Student: How does a binder grip a largely helical surface where greasy and aromatic side chains lie among charged ones? Covering the first kind risks stripping water from the second. The target is the TetR family transcriptional regulator C-terminal domain-containing protein of an Acidobacteriota bacterium, and the binder is a nanobody.

Target sequence: MQGILKRFKKLTDEWSDENLALGYPLNNLTQEMSVVDPLFREKLQVVMTLWIDETDRYLKKAQADGYLKKAVNTRQLAEFIVAAQESAFAMTKTMNDRRMLNSLYNSLKDYIESKAEVKS

Starting nanobody: QVQLVESGGGLVQAGGSLRLSCAASGFIFFLYEMAWYRQAPGKEREWVAAISSFGFGTKYADSVKGRFTISRDNAKNTVYLQMNSLKPEDTAVYYCYVRRRGNYWGQGTQVTVSA

The predicted pose of the binder on its target:
Amino acid sequence: MQGILKRFKKLTDEWSDENLALGYPLNNLTQEMSVVDPLFREKLQVVMTLWIDETDRYLKKAQADGYLKKAVNTRQLAEFIVAAQESAFAMTKTMNDRRMLNSLYNSLKDYIESKAEVKS
Amino acid sequence: QVQLVESGGGLVQAGGSLRLSCAASGFIFFLYEMAWYRQAPGKEREWVAAISSFGFGTKYADSVKGRFTISRDNAKNTVYLQMNSLKPEDTAVYYCYVRRRGNYWGQGTQVTVSA
Repeated sequence: MQGILKRFKKLTDEWSDENLALGYPLNNLTQEMSVVDPLFREKLQVVMTLWIDETDRYLKKAQADGYLKKAVNTRQLAEFIVAAQESAFAMTKTMNDRRMLNSLYNSLKDYIESKAEVKS
Repeated sequence: QVQLVESGGGLVQAGGSLRLSCAASGFIFFLYEMAWYRQAPGKEREWVAAISSFGFGTKYADSVKGRFTISRDNAKNTVYLQMNSLKPEDTAVYYCYVRRRGNYWGQGTQVTVSA
């Protein structure tokens, strides 16, 4: 499982504007294979759950460090973040426009920062 | 407040390797693109590499492509620059950078590559 995540991370790190129309590899596999093969669906569910778990861990650290409000449900926020990123990849692929990906990420960042602890 | 602290610089012979680290604090780290810049004596500060927010992409200056690798560990609020096949032209002070409502720089770490 770690090897699969490392390979996807490498592909993501090398992803460029010229490759936007080809789509993000994990999103492509999720859209194309999850209904075709139940065993493949189960593996994708594990990878997606790991992604949510890692995001939740980062949010919990930010909360523990005092940068994110204590009342925030970090698990729920993590699920939203992953869902928003999957949607951004799908829309960016369909629209073939990196500016849409940037716009969606900026909106997601602003939303998360709205839950930040206010520091004077 | 935003703080960036670089480490890992030093003296190395040409062809050698170094790994720089930048410890970040004062903000929600994984939300922000992180970058490395460098400044050689008598020259302008120049961009070297960047790693996107959420970790989904990297970009490199042409002069370092294939030799340098930027990475991040969001659990440790740390960004790294692995520098391989170093050349004397890579000699510079290396700076960690983030843009969050303003521009923030670390203190810099010296990298010296001898012939």

Tutor: Every structure and outcome here comes from a prediction model, with no binding measurements behind it. Residues are numbered sequentially along each chain, not by an antibody scheme. All three binding loops, CDR1, CDR2 and CDR3, meet the target. Each design is made from, and compared with, the best one so far, called the template.

Student: Is predicted binding worse or better with F30H and G57Y?

Tutor: Far worse. In the template, CDR1's Phe30 rests against target Tyr58 and Leu59, while CDR2's Gly57 only grazes target Thr12 and Asp13. The variant cannot be placed reliably. A more polar ring at 30 or added bulk at 57 could be responsible.

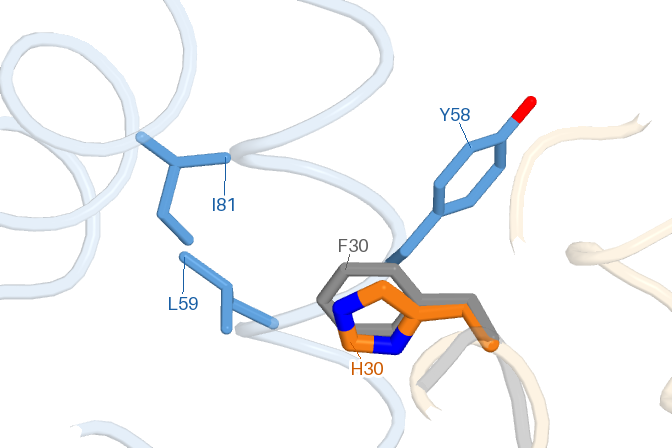
F30H overlaid on the template's pose near target Tyr58, Leu59 and Ile81, with the old side chain gray, the new one orange and target residues blue. Here and below, any dashes link polar atoms that lie close in one sampled model; the description keeps to bonds found in a majority of the models.

Student: Relative to the template, would F30Y with F56V be expected to raise or lower binding?

Tutor: Neither; it would likely stay about the same, so the template stands. The nanobody shifts, and its Tyr30 lies against target Thr55 and Tyr58. CDR2's Phe56 contacts target Thr12, Tyr24, Gln85 and Phe89, whereas Val56 meets Tyr105. Binder Phe54 gains target Ile112, but binder Thr58 loses its hydrogen bond to the backbone of target Asp13. Gains and losses may cancel.

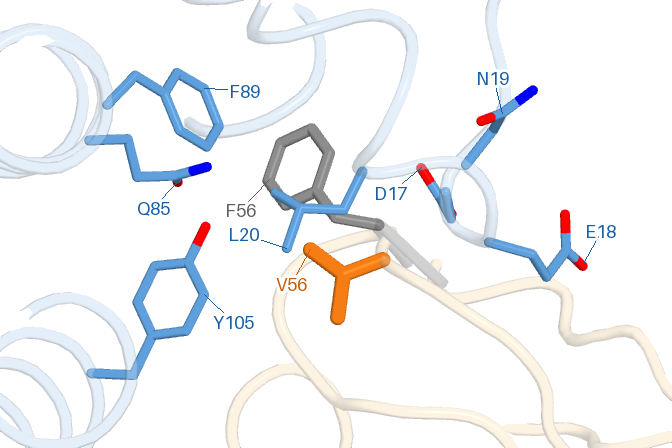
F56V with target Gln85, Phe89 and Tyr105.

Student: Would L31D tighten or loosen the modelled grip?

Tutor: Loosen it greatly. CDR1's Leu31 nestles against target Lys109, Ile112 and Glu113, and no dependable pose emerges with aspartate. Despite the nearby lysine, this spot probably suits a hydrocarbon, and Glu113 may repel another carboxylate.

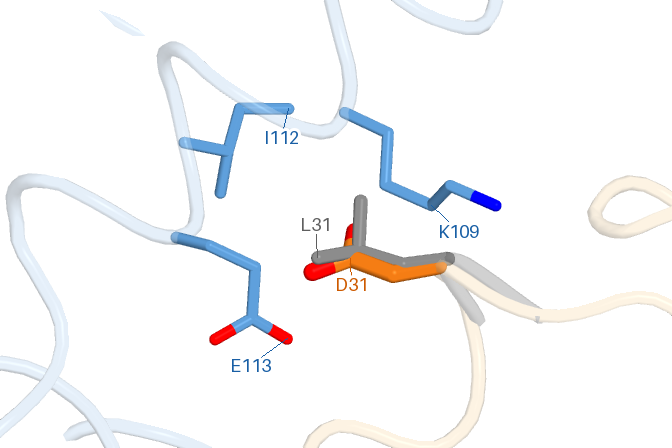
L31D overlaid on the template's pose beside target Lys109, Ile112 and Glu113.

Student: Tell me whether the F30D variant is predicted to gain or lose affinity.

Tutor: It loses a great deal of predicted affinity, and its position becomes uncertain. This replacement isolates binder position 30, suggesting that target Tyr58 and Leu59 need a broad nonpolar partner, which a small charged group cannot provide.

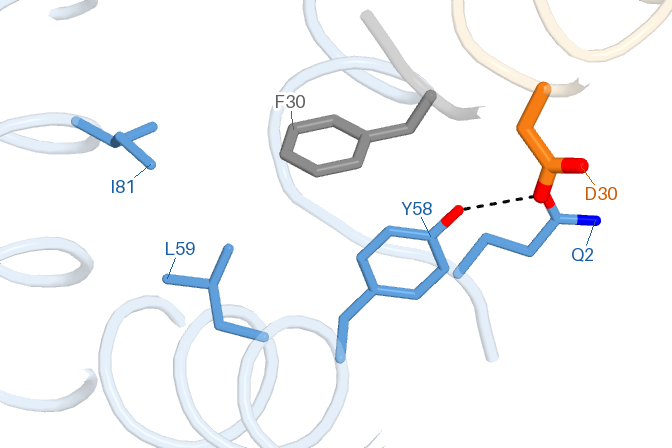
F30D with target Tyr58, Leu59 and Ile81.

Student: In which direction does R100I push computed binding?

Tutor: Sharply downward. CDR3's Arg100 forms a salt bridge with target Glu113, which isoleucine cannot do, and the variant has no trustworthy placement. The template's Arg101 pairs with the same glutamate, but apparently cannot make up for its neighbour.

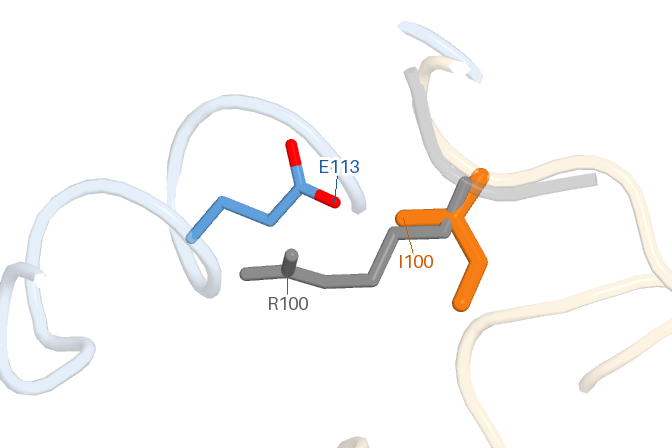
R100I with target Glu113.

Student: Is binding expected to be worse or better with F56L and G57E?

Tutor: Worse. The binder gives up the ring that lies against target Tyr24 and Phe89, and puts an acid where Gly57 skirts target Asp13. Lost packing or charge repulsion could matter, but the new arrangement is too uncertain to say.

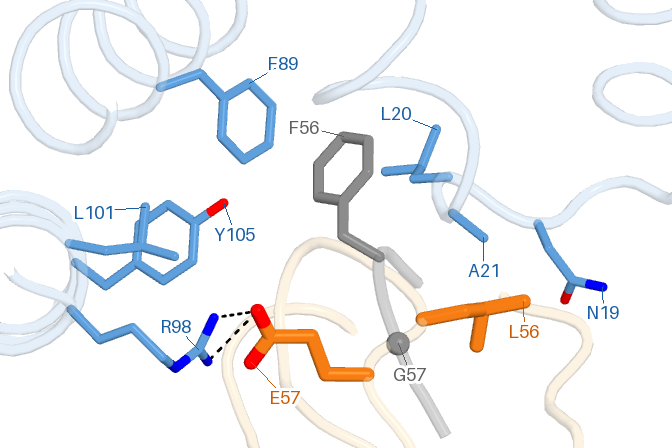
F56L and G57E with target Phe89, Arg98, Leu101 and Tyr105.

Student: Would F56L with G57K be expected to raise or lower binding?

Tutor: Lower it, most likely. Binder Leu56 meets target Trp15 in place of the phenylalanine's partners, and binder Lys57 sits near the like charge of target Arg98. Binder Phe54 also leaves target Leu108, and the binder's Thr58 hydrogen bond disappears. Since both charges at 57 come paired with F56L, the blame cannot be assigned.

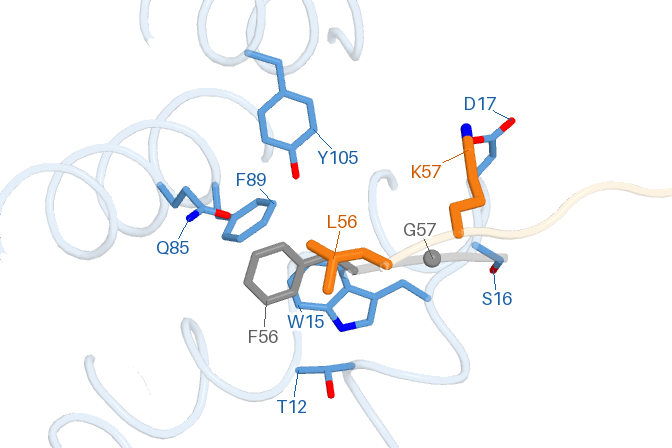
F56L and G57K with target Thr12, Trp15 and Phe89.

Student: Would L31I tighten or loosen the predicted grip?

Tutor: Tighten it, and this design becomes the template. Binder Ile31 touches target Lys109, Ile112 and Glu113 just as leucine does, while binder Thr58 loses its bond to target Asp13. These contacts do not explain the gain, though a side chain branching closer to the backbone may fit better.

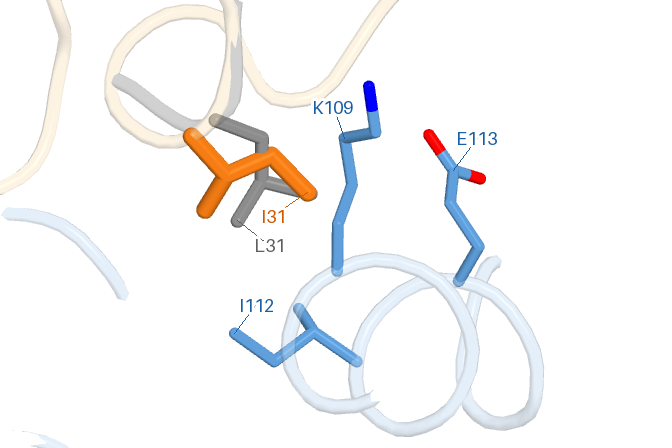
L31I with target Lys109, Ile112 and Glu113.

Student: Tell me whether Y32F with F56H gains or loses affinity in the model.

Tutor: It gains predicted affinity, and both replacements join the template. In CDR1, Phe32 keeps tyrosine's packing against target Lys109 and Glu113 but lacks its hydrogen bond to Glu113. Binder Ile31 also loses touch with that glutamate. Binder Phe56, which in the L31I design lies against target Trp15, Phe89, Leu101 and Tyr105, becomes a histidine retaining only Tyr105. The thinner contacts leave the improvement unexplained, and neither replacement can be credited alone.

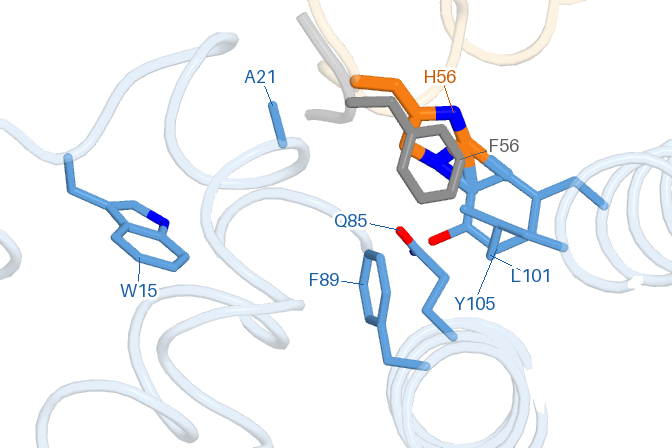
F56H with target Trp15, Phe89, Leu101 and Tyr105.

Student: In which direction do G55L and H56N push predicted binding?

Tutor: Upward, and both are carried forward. CDR2's Gly55 makes a hydrogen bond with target Ala21, backbone to backbone; Leu55 instead tucks against target Lys9, Thr12, Trp51 and Phe89. Binder Asn56 stays on target Tyr105 and adds hydrogen bonds to target Arg98 and Asn102. Leucine suits aromatic neighbours, and an amide can both donate and accept hydrogen bonds, so either or both may contribute.

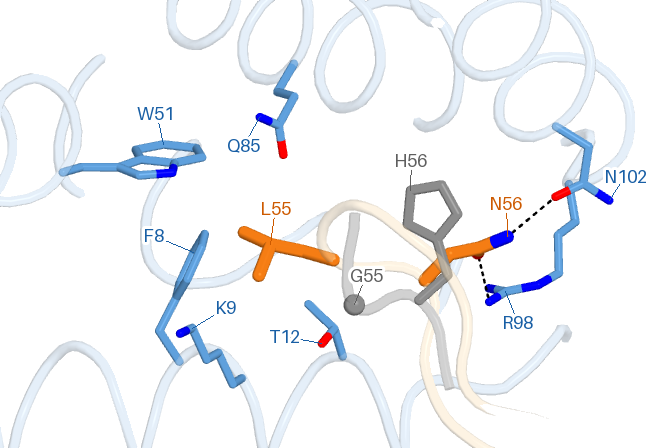
G55L and H56N with target Lys9, Thr12, Trp51, Arg98 and Asn102.

Student: Is modelled binding worse or better with R100G and R101S?

Tutor: Much worse. Both binder arginines form salt bridges with target Glu113, and without them no convincing complex appears. Glycine and serine have neither the charge nor the reach, which is the likely reason.

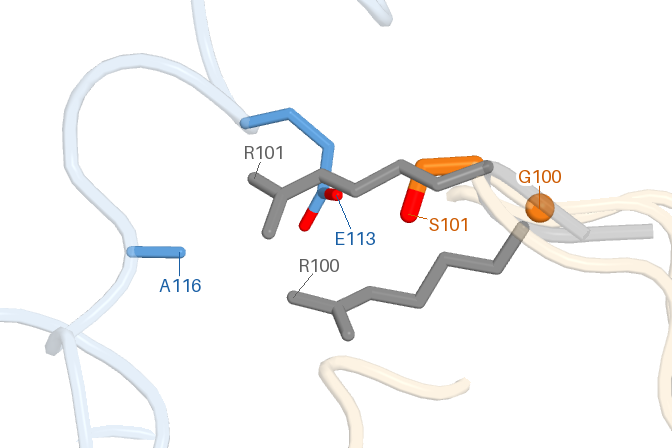
R100G and R101S overlaid on the template's pose near target Glu113 and Ala116.

Student: Relative to the template, would F27L with R101H be expected to raise or lower binding?

Tutor: Lower it, most likely by a lot, leaving the pose unresolved. CDR1's Phe27 only brushes target Tyr67, while binder Arg101 pairs with target Glu113. A short, mostly neutral histidine is a plausible culprit, but Phe27 might also support its own loop.

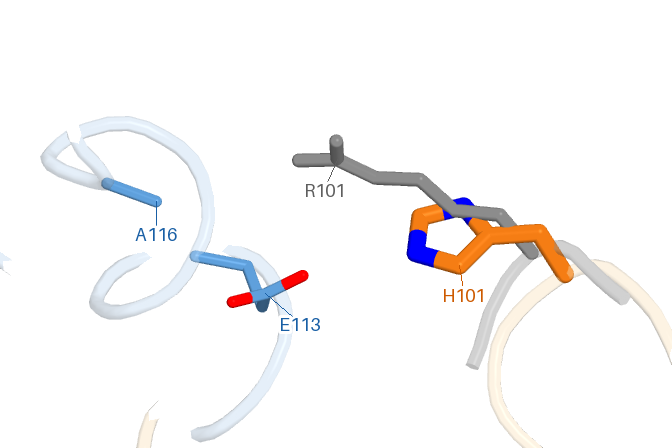
R101H overlaid on the template's pose near target Glu113 and Ala116.

Student: Would G26A tighten or loosen the computed grip?

Tutor: Loosen it markedly. CDR1's Gly26 hydrogen-bonds through its backbone to target Tyr67, and the alanine variant finds no reliable position. Alanine has the same backbone groups, so the trouble may be crowding or a loop shape that glycine adopts more easily.

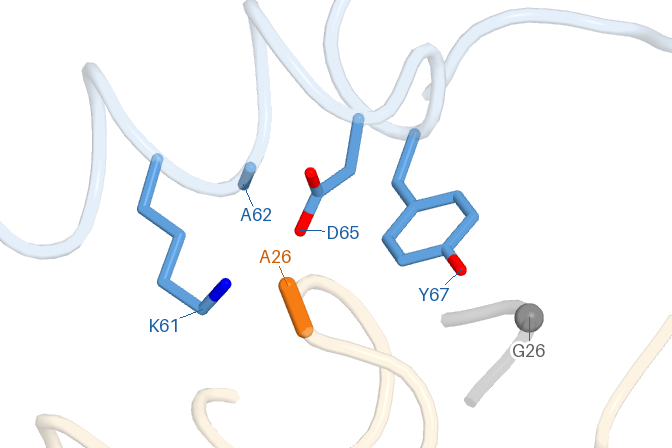
G26A overlaid on the template's pose near target Ala62, Asp65 and Tyr67.

Student: Tell me whether G26L with G57K is expected to gain or lose affinity.

Tutor: It is expected to lose heavily. The binder gives up one glycine beside target Tyr67 and another near target Thr12 and Asp13, and no new contacts can be trusted. The result agrees with G26A, although Lys57 may add a penalty of its own.

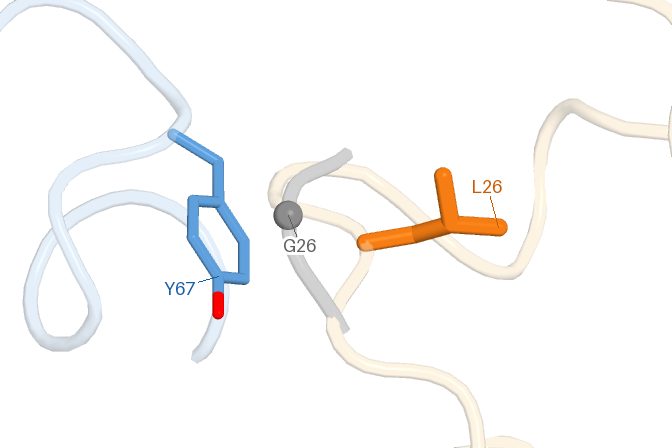
G26L overlaid on the template's pose beside target Tyr67.

Student: In which direction does F54A push modelled binding?

Tutor: Steeply downward. CDR2's Phe54 fits among target Gln85, Tyr105, Leu108 and Ile112, whereas Ala54 reaches only Tyr105. A methyl group probably leaves much of this largely hydrophobic patch uncovered.

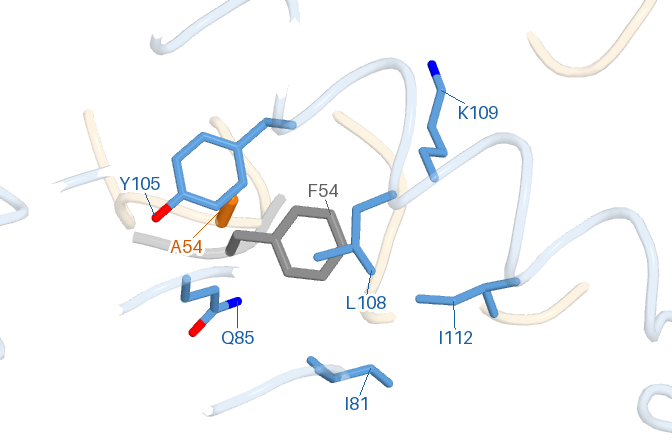
F54A with target Gln85, Tyr105, Leu108 and Ile112.

Student: Is predicted binding worse or better with I31L, which restores the starting residue?

Tutor: Far worse. Binder Ile31 lies against target Lys109 and Ile112. Leu31 keeps Ile112 but loses Lys109, while its backbone gains a hydrogen bond to target Tyr105, which binder Ser53 now touches too. Those contacts hardly account for so large a drop, but the swap favors isoleucine in both directions, suggesting that shape matters.

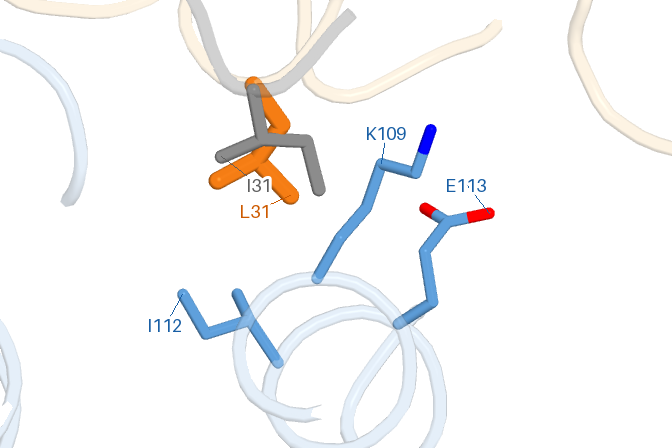
I31L with target Lys109, Ile112 and Glu113.

Student: Would F30V with L55D be expected to raise or lower binding?

Tutor: Lower it, most likely severely. Binder Phe30 covers target Thr55, Tyr58 and Leu59, and binder Leu55 sits by target Trp51 and Phe89. The variant yields no credible pose. Shrinking the first residue or charging the second could each spoil nonpolar packing.

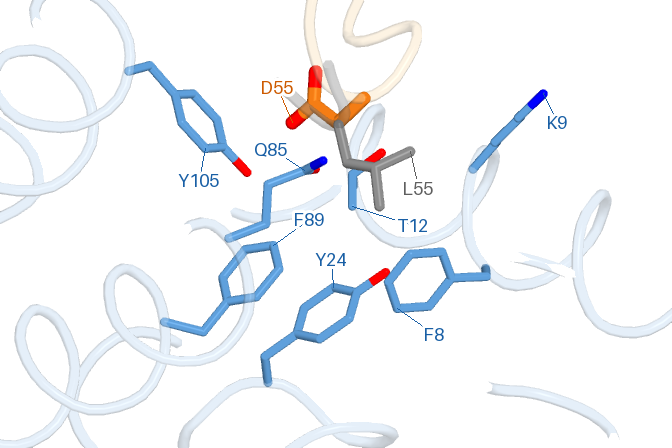
L55D overlaid on the template's pose near target Lys9, Thr12 and Phe89.

Student: Would I28L with F54I tighten or loosen the predicted grip?

Tutor: Loosen it considerably. CDR1's Ile28 contacts target Ala62, Tyr67, Leu68 and Ala116, and binder Phe54 covers the patch around target Leu108. Both replacements remain hydrophobic, yet the placement becomes uncertain. Greasiness alone seems insufficient for at least one of these positions.

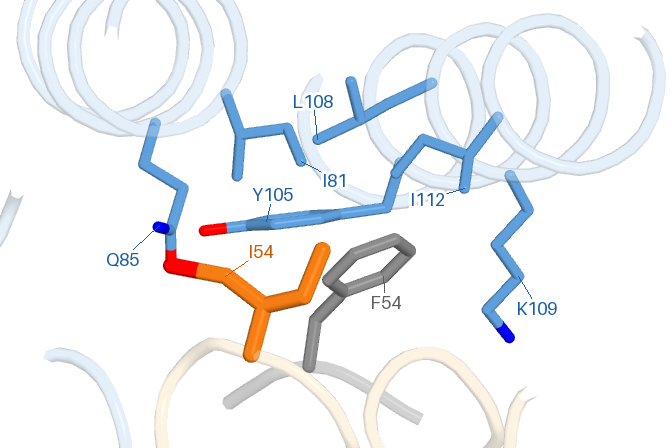
F54I with target Gln85, Tyr105, Leu108 and Ile112.

Student: Tell me whether the G26K variant gains or loses computed affinity.

Tutor: It loses much of its computed affinity. Binder Lys26 keeps glycine's backbone hydrogen bond to target Tyr67, so the contacts offer no explanation. Taken with the alanine and leucine designs, it suggests that this position tolerates side chains poorly even when that bond survives.

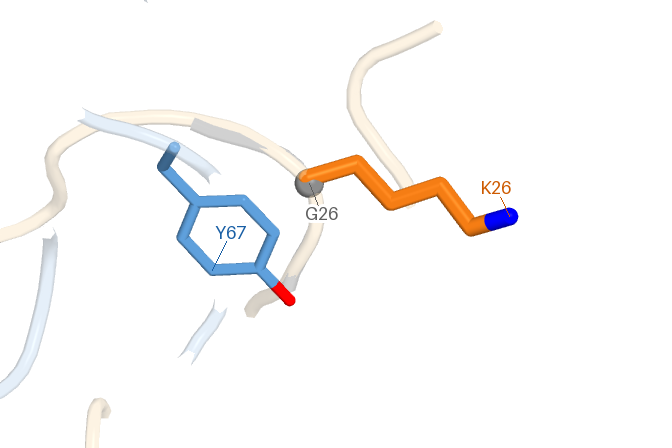
G26K with target Tyr67.

Student: Which design is best overall?

Tutor: The template carrying L31I, Y32F, G55L and F56N, the last reached by way of histidine. It is predicted to bind far better than the starting nanobody, with moderate confidence in the modelled interface.

Final sequence: QVQLVESGGGLVQAGGSLRLSCAASGFIFFIFEMAWYRQAPGKEREWVAAISSFLNGTKYADSVKGRFTISRDNAKNTVYLQMNSLKPEDTAVYYCYVRRRGNYWGQGTQVTVSA

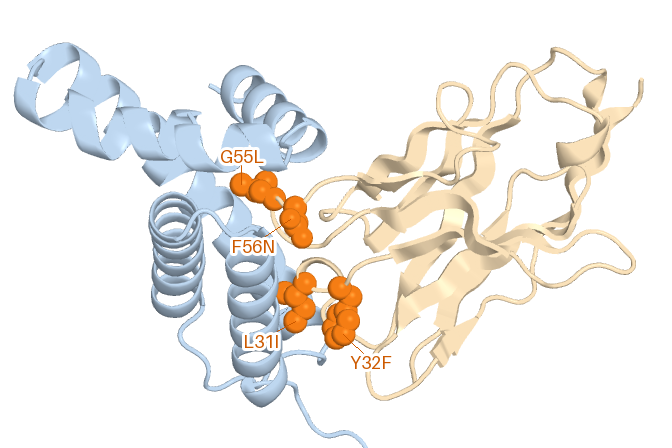
The whole final complex, with the target pale blue, the binder pale orange and the side chains that differ from the start as orange spheres.

Student: What does this target want from a binder?

Tutor: The predictions favor well-shaped nonpolar side chains, supported by specific polar contacts. In CDR1, that means an aromatic ring at 30 against target Tyr58, isoleucine over leucine at 31 against target Lys109 and Ile112, and glycine at 26 beside target Tyr67. Binder Ile28 and Phe32 extend the packing, though neither is changed on its own.

In CDR2, they favor phenylalanine at 54 against target Tyr105, Leu108 and Ile112. They also favor Leu55 and Asn56 as a pair, the first meeting target Trp51 and Phe89 and the second hydrogen-bonding to target Arg98 and Asn102. In CDR3, they favor keeping Arg100 and Arg101 opposite target Glu113, with the more direct evidence for Arg100.

On the binder, they argue against aspartate at 30 or 31, a side chain at 26, a small residue at 54 and removal of those arginines. Designs with aspartate at 55 or a bulky or charged residue at 57 also fare poorly, though always alongside another replacement.